The target is 2-amino-4-hydroxy-6-hydroxymethyldihydropteridine diphosphokinase from Actinomycetota, an enzyme of folate synthesis. The site lies mostly near its C-terminus, where helices, strands and loops meet, and the binder is a helical miniprotein of 70 residues. All structures and outcomes here are calculated, and none is measured.

Target sequence: MNSTPAVLALGANLGDPMAALKGAIAALSQHPKIVITSVSSIYQTDPVGGPEQGAYLNAVLLAQTTLTAHALLDAVHEIENTWFRTREVRWGPRTLDIDVITFGELIATDEVLTLPHPRAQEREFVLVPWLEIDPAAMLPGVGPVRELPAAKSFEGVRLIQALPFAELQP

Starting binder sequence: MTRLERLKARLEEEMEGHVALMEKLFDAYREAKGNERRQERIADAIRGVGRAYGLLFADLIREIREEEAR

The two are predicted to dock like this:
Amino acid sequence: MNSTPAVLALGANLGDPMAALKGAIAALSQHPKIVITSVSSIYQTDPVGGPEQGAYLNAVLLAQTTLTAHALLDAVHEIENTWFRTREVRWGPRTLDIDVITFGELIATDEVLTLPHPRAQEREFVLVPWLEIDPAAMLPGVGPVRELPAAKSFEGVRLIQALPFAELQP
Amino acid sequence: MTRLERLKARLEEEMEGHVALMEKLFDAYREAKGNERRQERIADAIRGVGRAYGLLFADLIREIREEEAR
Repeated sequence: MNSTPAVLALGANLGDPMAALKGAIAALSQHPKIVITSVSSIYQTDPVGGPEQGAYLNAVLLAQTTLTAHALLDAVHEIENTWFRTREVRWGPRTLDIDVITFGELIATDEVLTLPHPRAQEREFVLVPWLEIDPAAMLPGVGPVRELPAAKSFEGVRLIQALPFAELQP
Repeated sequence: MTRLERLKARLEEEMEGHVALMEKLFDAYREAKGNERRQERIADAIRGVGRAYGLLFADLIREIREEEAR
């Protein structure tokens, strides 16, 4: 009743990216004000995007939350930071990213938050997994996700594992 | 083999089949480069297969959870 649907995008590329994604999903599932309602398959993005890249692994989650948009952003940042500390990666690049893609139909921009995520509509690795779990997905201020060019292309992504991690965890 | 063990084995088998089929579809999509009509049909198949497997997984997971609760 007081919950807001949110779309979260997860990415990991260094060390053990599958463990990073599993850890993030578990941490989100355990948050008292976040309920994960769907988890996409795991996709791999080719490492063309950067000089220090291994392959990226990506997934998208649908969630319901009683947090505000800023509080949700803080929560995902805390999960990212906890993962970094637990792995003891000294000066290495970040190995886990959690982006807030949408928060209800909110369209907002301030110094720390831009919703919907400003680059989501250009990213196959967000839109393809999102449409897998929500064919009717809408990007506020933009329109139906299925009509976006990046959502219609499968050149840069491959499905590599069909395991919805949160639904399989006890 | 218990019912729970059979359900989990079925889920693992279906997950492997999903990945194998999608790999073929993604390869076919890339091979169709330059043929927009064919690429769109393959894209529709990718989305349709994804939805069908998603429903299957949800059903199997629900049955597994019900069996674990008995």

Substitutions are always in the binder, and the target's residues are marked as such. Each variant is made from the running best, initially the starting design, and compared with it.

## Variant 1: V19I

Problem: V19, in the binder's first helix, rests against target strand residues I160 and Q161. What does the extra carbon of V19I do?

Solution: It is predicted to be very harmful, and no reliable pose emerges. The starting interface may be too fragile to absorb even a small change.

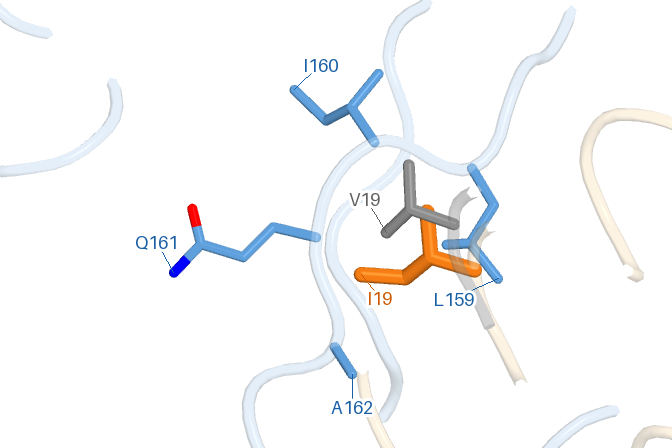
V19I beside target L159, I160, Q161 and A162, with the old side chain gray, the new one orange and target residues blue. Only one of the repeated predictions is pictured each time, with dashes for its possible hydrogen bonds; the description keeps to bonds found in a majority of the models.

## Variant 2: R51E and I61F

Problem: In the second helix, R51 has no lasting target contact, while I61 grazes target P164 and E167. How do R51E and I61F fare together?

Solution: The variant ranks lower and has no dependable placement. Either the charge reversal or the bulky ring could be responsible.

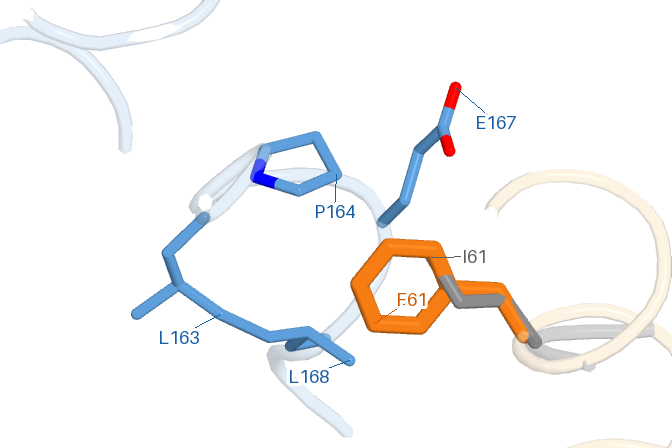
I61F, laid onto the earlier pose, near target L163, P164, E167 and L168.

## Variant 3: H18I

Problem: H18, in the first helix, lies against target L159. What follows from H18I?

Solution: The calculation strongly disfavors it and leaves the pose uncertain. Isoleucine might seem a natural partner for leucine, but histidine's flat shape or polarity may matter here.

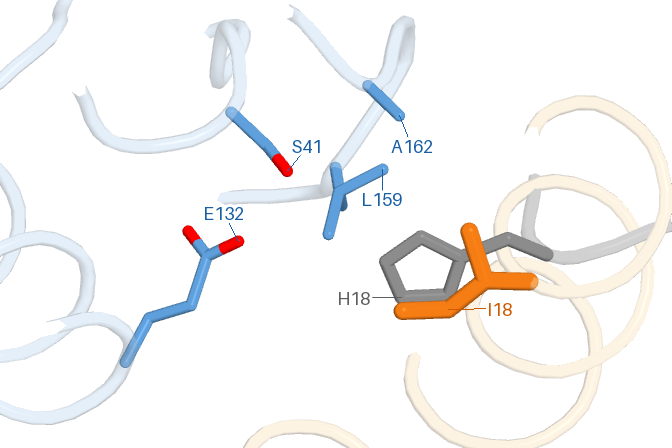
H18I near target S41, E132, L159 and A162.

## Variant 4: I46V

Problem: I46, in the second helix, presses on target loop residue F154. What happens when I46V removes a carbon?

Solution: The substitution is predicted to be harmless but is not kept. Valine still reaches target F154, suggesting that either branched hydrophobic side chain can cover the ring.

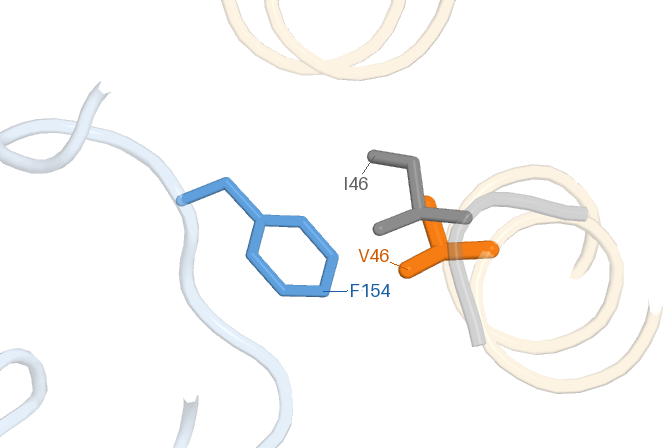
I46V beside target F154.

## Variant 5: E23F and I46A

Problem: E23, in the first helix, only brushes target R158, and I46 meets target F154. What comes of pairing E23F with I46A?

Solution: The pair is far inferior by the score, with no trustworthy pose. Phenylalanine may crowd the target strand, or alanine may leave target F154 uncovered.

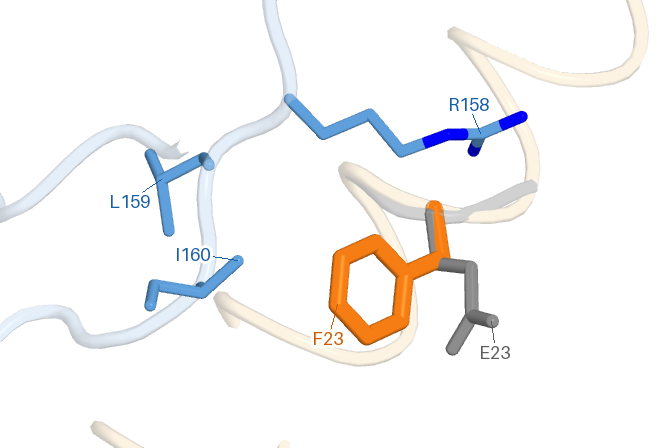
E23F, laid onto the earlier pose, near target R158, L159 and I160.

## Variant 6: R47E

Problem: R47, in the second helix, hardly reaches target F154. How does the charge reversal R47E fare?

Solution: It ranks much lower, and the binder cannot be placed reliably. So faint a contact does not explain this, though a negative charge may be unwelcome here.

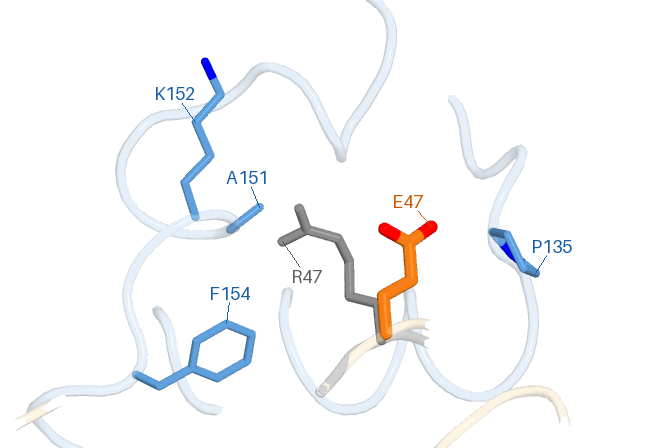
R47E, laid onto the earlier pose, near target P135, A151, K152 and F154.

## Variant 7: D27E and I61Y

Problem: D27, in the first helix, forms a salt bridge with target R158, and I61 skims target P164 and E167. What do D27E and I61Y do?

Solution: The calculation disfavors them and settles on no firm pose. Both variants with a ring at binder position 61 lose ground, hinting at crowding, but neither isolates it.

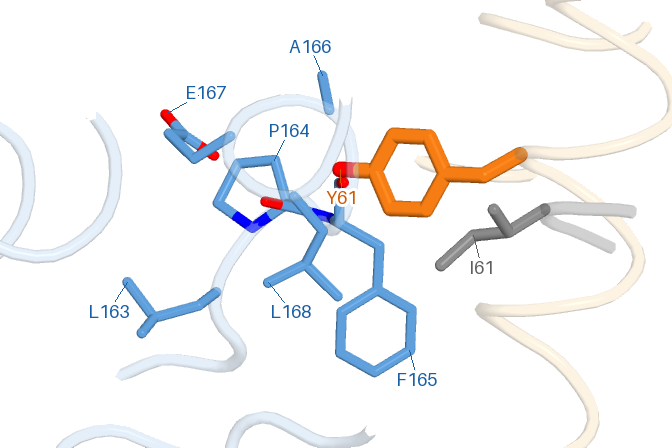
I61Y near target L163, P164, F165, A166, E167 and L168.

## Variant 8: I46Y

Problem: I46 sits against target F154. How does I46Y compare?

Solution: It is predicted to be harmful, and its pose is unresolved. Aromatic rings can pack well together, but this space probably suits something more compact.

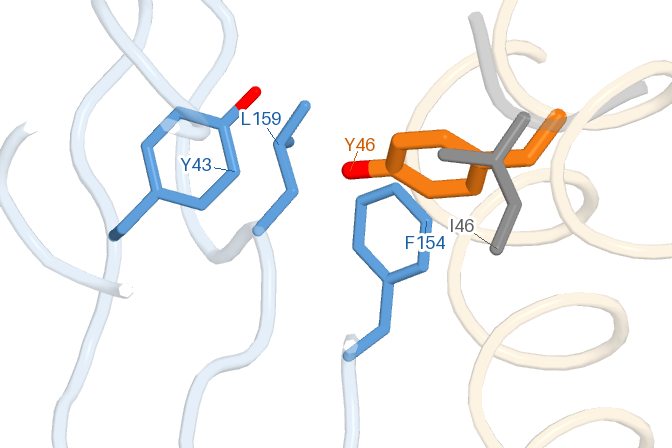
I46Y, laid onto the earlier pose, near target Y43, F154 and L159.

## Variant 9: E23N

Problem: E23 makes only glancing contact with target R158. What does the shorter, neutral side chain of E23N do?

Solution: It is strongly favored by the calculation and becomes the running best. N23 packs against target R158 and L159 and hydrogen-bonds to the backbone of the latter. An amide can both donate and accept hydrogen bonds, which probably suits this exposed strand edge. Binder F26 also gains target Y43, and binder R30 bonds to the backbone of target F154.

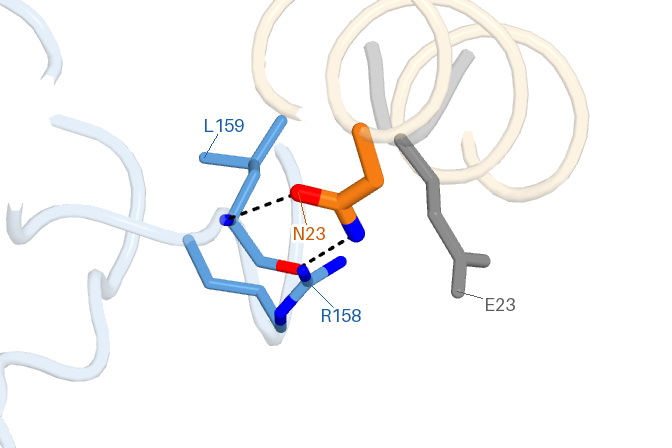
E23N beside target R158 and L159.

## Variant 10: V19T and I46V

Problem: V19 now spans target L159 through A162, and I46 still meets target F154. What is the effect of V19T with I46V?

Solution: The ranking barely moves, and neither is kept. T19 retains only target L159, while V46 holds target F154. Threonine's valine-like shape may be sufficient.

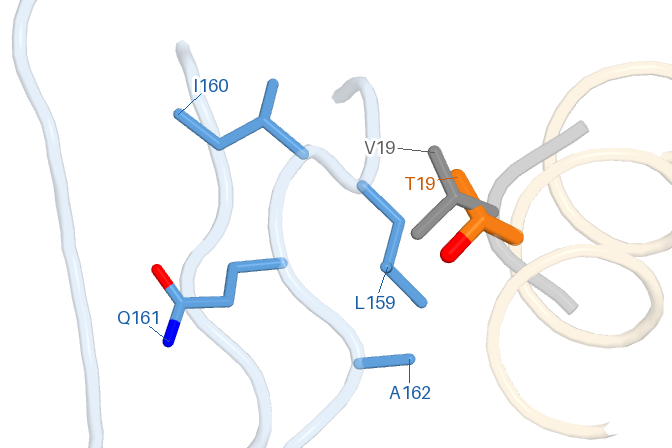
V19T beside target L159, I160, Q161 and A162.

## Variant 11: D27W and A43L

Problem: D27 pairs with target R158, and A43, in the second helix, touches target F154. How do D27W and A43L fare?

Solution: Together they are predicted to be harmless, and the running best stands. W27 has no stable target contact, while L43 reaches target K152 as well as F154. The salt bridge may be dispensable, or the added packing may offset its loss.

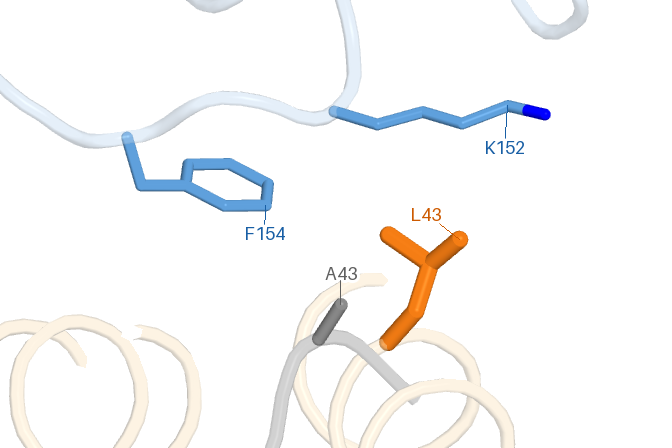
A43L beside target K152 and F154.

## Variant 12: V19L and I46W

Problem: V19 lies along target L159 through A162, and I46 against target F154. What happens with V19L and I46W?

Solution: This variant is inferior by the score, and the binder shifts. W46 contacts target Y43 and F154, but L19 scarcely reaches target A162, and binder N23 loses its hydrogen bond to target L159. The added bulk plausibly pushes the first helix off the strand.

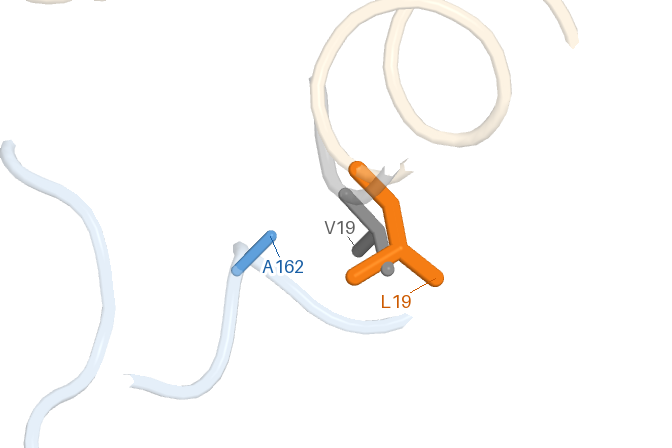
V19L near target A162, with the old binder laid onto the new pose.

## Variant 13: V19I

Problem: V19 covers target L159 through A162. What does V19I do now that the binder carries N23?

Solution: This time it ranks about level and is not adopted. I19 contacts target L159, I160 and Q161. The contrast with variant 1 suggests that N23 anchors the helix well enough to tolerate the extra carbon.

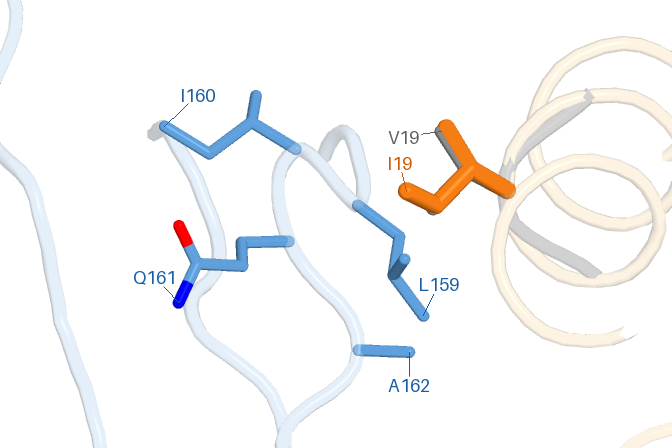
V19I beside target L159, I160, Q161 and A162.

## Variant 14: E12Y and D27T

Problem: E12, in the first helix, has no consistent target contact, and D27 bridges to target R158. What do E12Y and D27T bring?

Solution: They are predicted to be very harmful. Y12 reaches target P164, and T27 loses the salt bridge. Variant 11 loses that bridge at no net cost, so the contacts alone do not explain the drop.

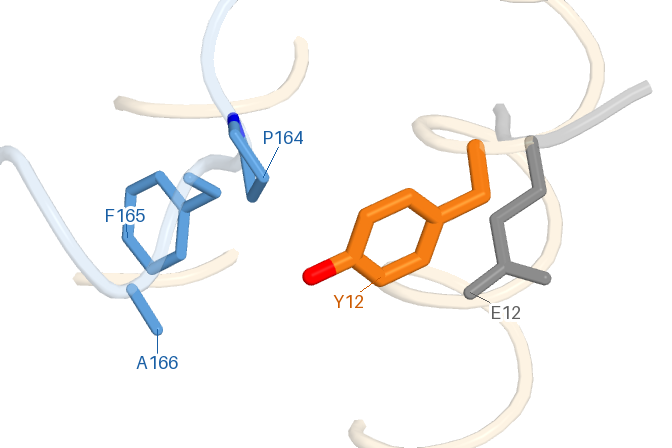
E12Y near target P164, F165 and A166.

## Variant 15: I46E

Problem: I46 adjoins target F154. How does I46E fare?

Solution: The variant ranks far lower, without a credible pose. Burying a carboxylate against a hydrophobic ring probably costs it water without offering a partner in return.

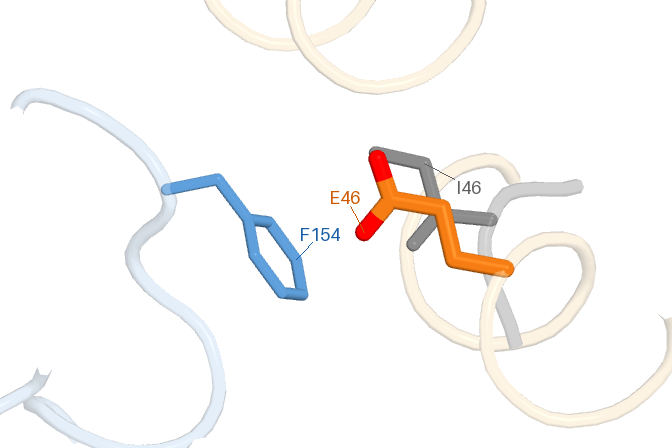
I46E beside target F154.

## Variant 16: F26L and Y29F

Problem: In the first helix, F26 contacts target Y43, F154, V157 and R158. Y29 hydrogen-bonds to the backbone of target K152 and lies against target S153, F154 and E155. What follows from F26L with Y29F?

Solution: The calculation strongly disfavors the pair. L26 keeps only target F154 and V157, while F29 loses the hydrogen bond and target E155. Either a poorly filled hollow or the missing hydroxyl could be the cause.

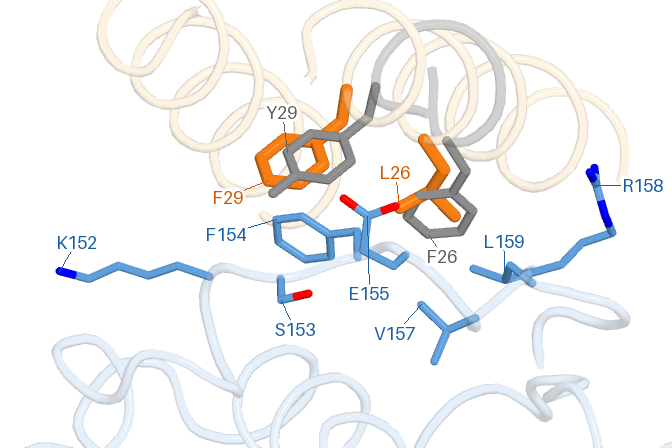
F26L and Y29F among target K152, S153, F154, E155, V157, R158 and L159.

## Variant 17: Y29F and R47L

Problem: Y29 bonds to the backbone of target K152 and lines target S153 through E155, while R47 has no persistent target contact. What about Y29F with R47L?

Solution: The score is essentially unchanged, so neither is retained. F29 rests on target K152 through F154, and L47 finds target L131. This points to F26L as the main cost in variant 16, although L47 could be compensating here.

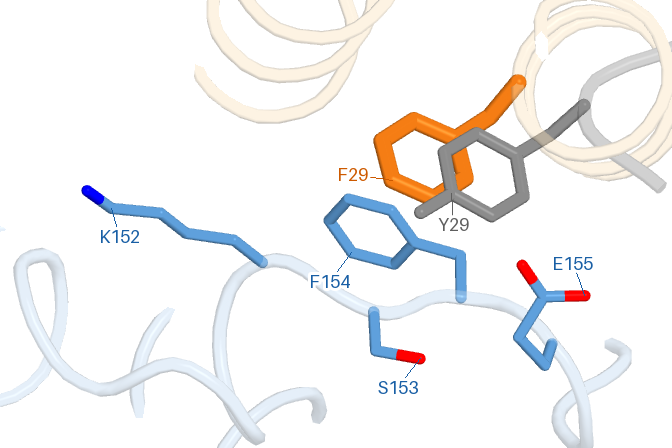
Y29F beside target K152, S153, F154 and E155.

## Variant 18: Y29H and A43F

Problem: Y29 has its bond to target K152 and its packing along target S153 through E155, and A43 touches only target F154. How do Y29H and A43F fare?

Solution: The pair is superior by the score, and both enter the running best. H29 preserves the backbone hydrogen bond and the contact with target F154. F43 reaches target L131, K152 and F154, plausibly filling hydrophobic space that alanine leaves empty. The credit cannot be divided between them.

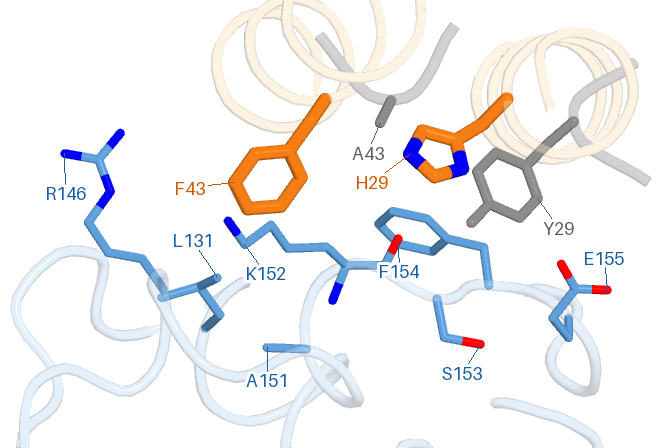
Y29H and A43F among target L131, R146, A151, K152, S153, F154 and E155.

## Variant 19: G50A

Problem: G50, in the second helix, makes no regular contact with the target. What does G50A do?

Solution: It is predicted to be helpful and is carried forward. A50 packs against target helix residue E132, although binder D27 loses its salt bridge and binder I61 its contact with target A166. The methyl group may both fill a small gap and steady the helix, since alanine favors helices more than glycine does.

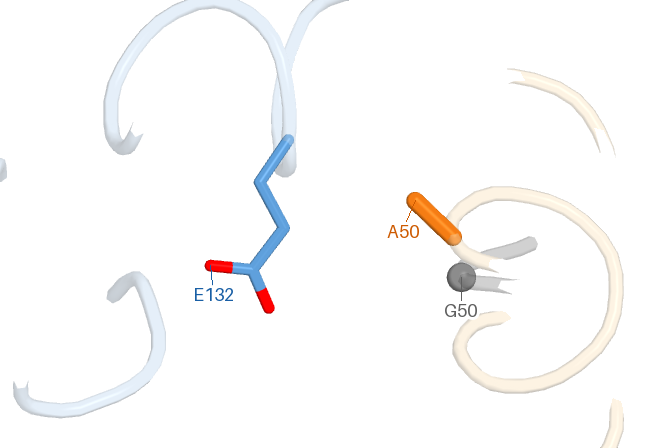
G50A beside target E132.

## The resulting design

The best design overall carries E23N, Y29H, A43F and G50A. It ranks far higher than the start, and its interface is predicted with confidence.

Final binder sequence: MTRLERLKARLEEEMEGHVALMNKLFDAHREAKGNERRQERIFDAIRGVARAYGLLFADLIREIREEEAR

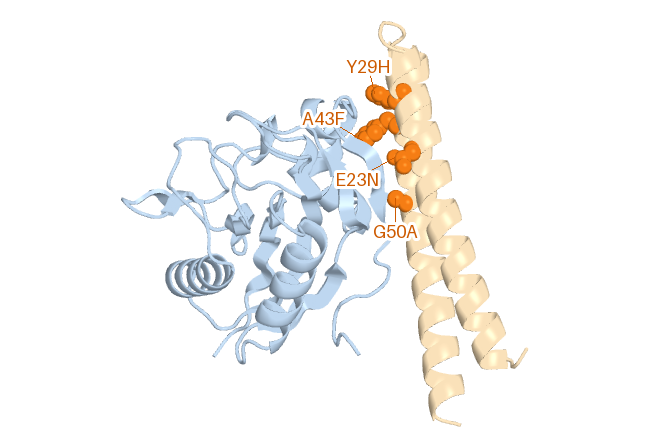
The final complex, with the target pale blue, the binder pale orange and side chains that differ from the start as orange spheres.

## What this target wants

The predictions favor a binder that surrounds target F154 with hydrophobic packing. That means a ring at binder position 26, a compact isoleucine or valine at 46, and apparently phenylalanine at 43, alongside a histidine at 29 that bonds to the backbone of target K152. Alanine is preferred to glycine at binder position 50.

Along the target strand, the clearest predicted gain comes from asparagine at binder position 23, bonded to the backbone of target L159. With that in place, binder position 19 accepts small β-branched side chains. Binder M15, M22, F57 and I61 add hydrophobic contacts with the strand and the loop beyond it, while the salt bridge to target R158 appears optional.

The calculations argue against tyrosine or glutamate at binder position 46 and, on the starting design, against H18I and R47E. On the weaker evidence of paired substitutions, they also discourage shrinking F26, tryptophan at 46 and rings at 61.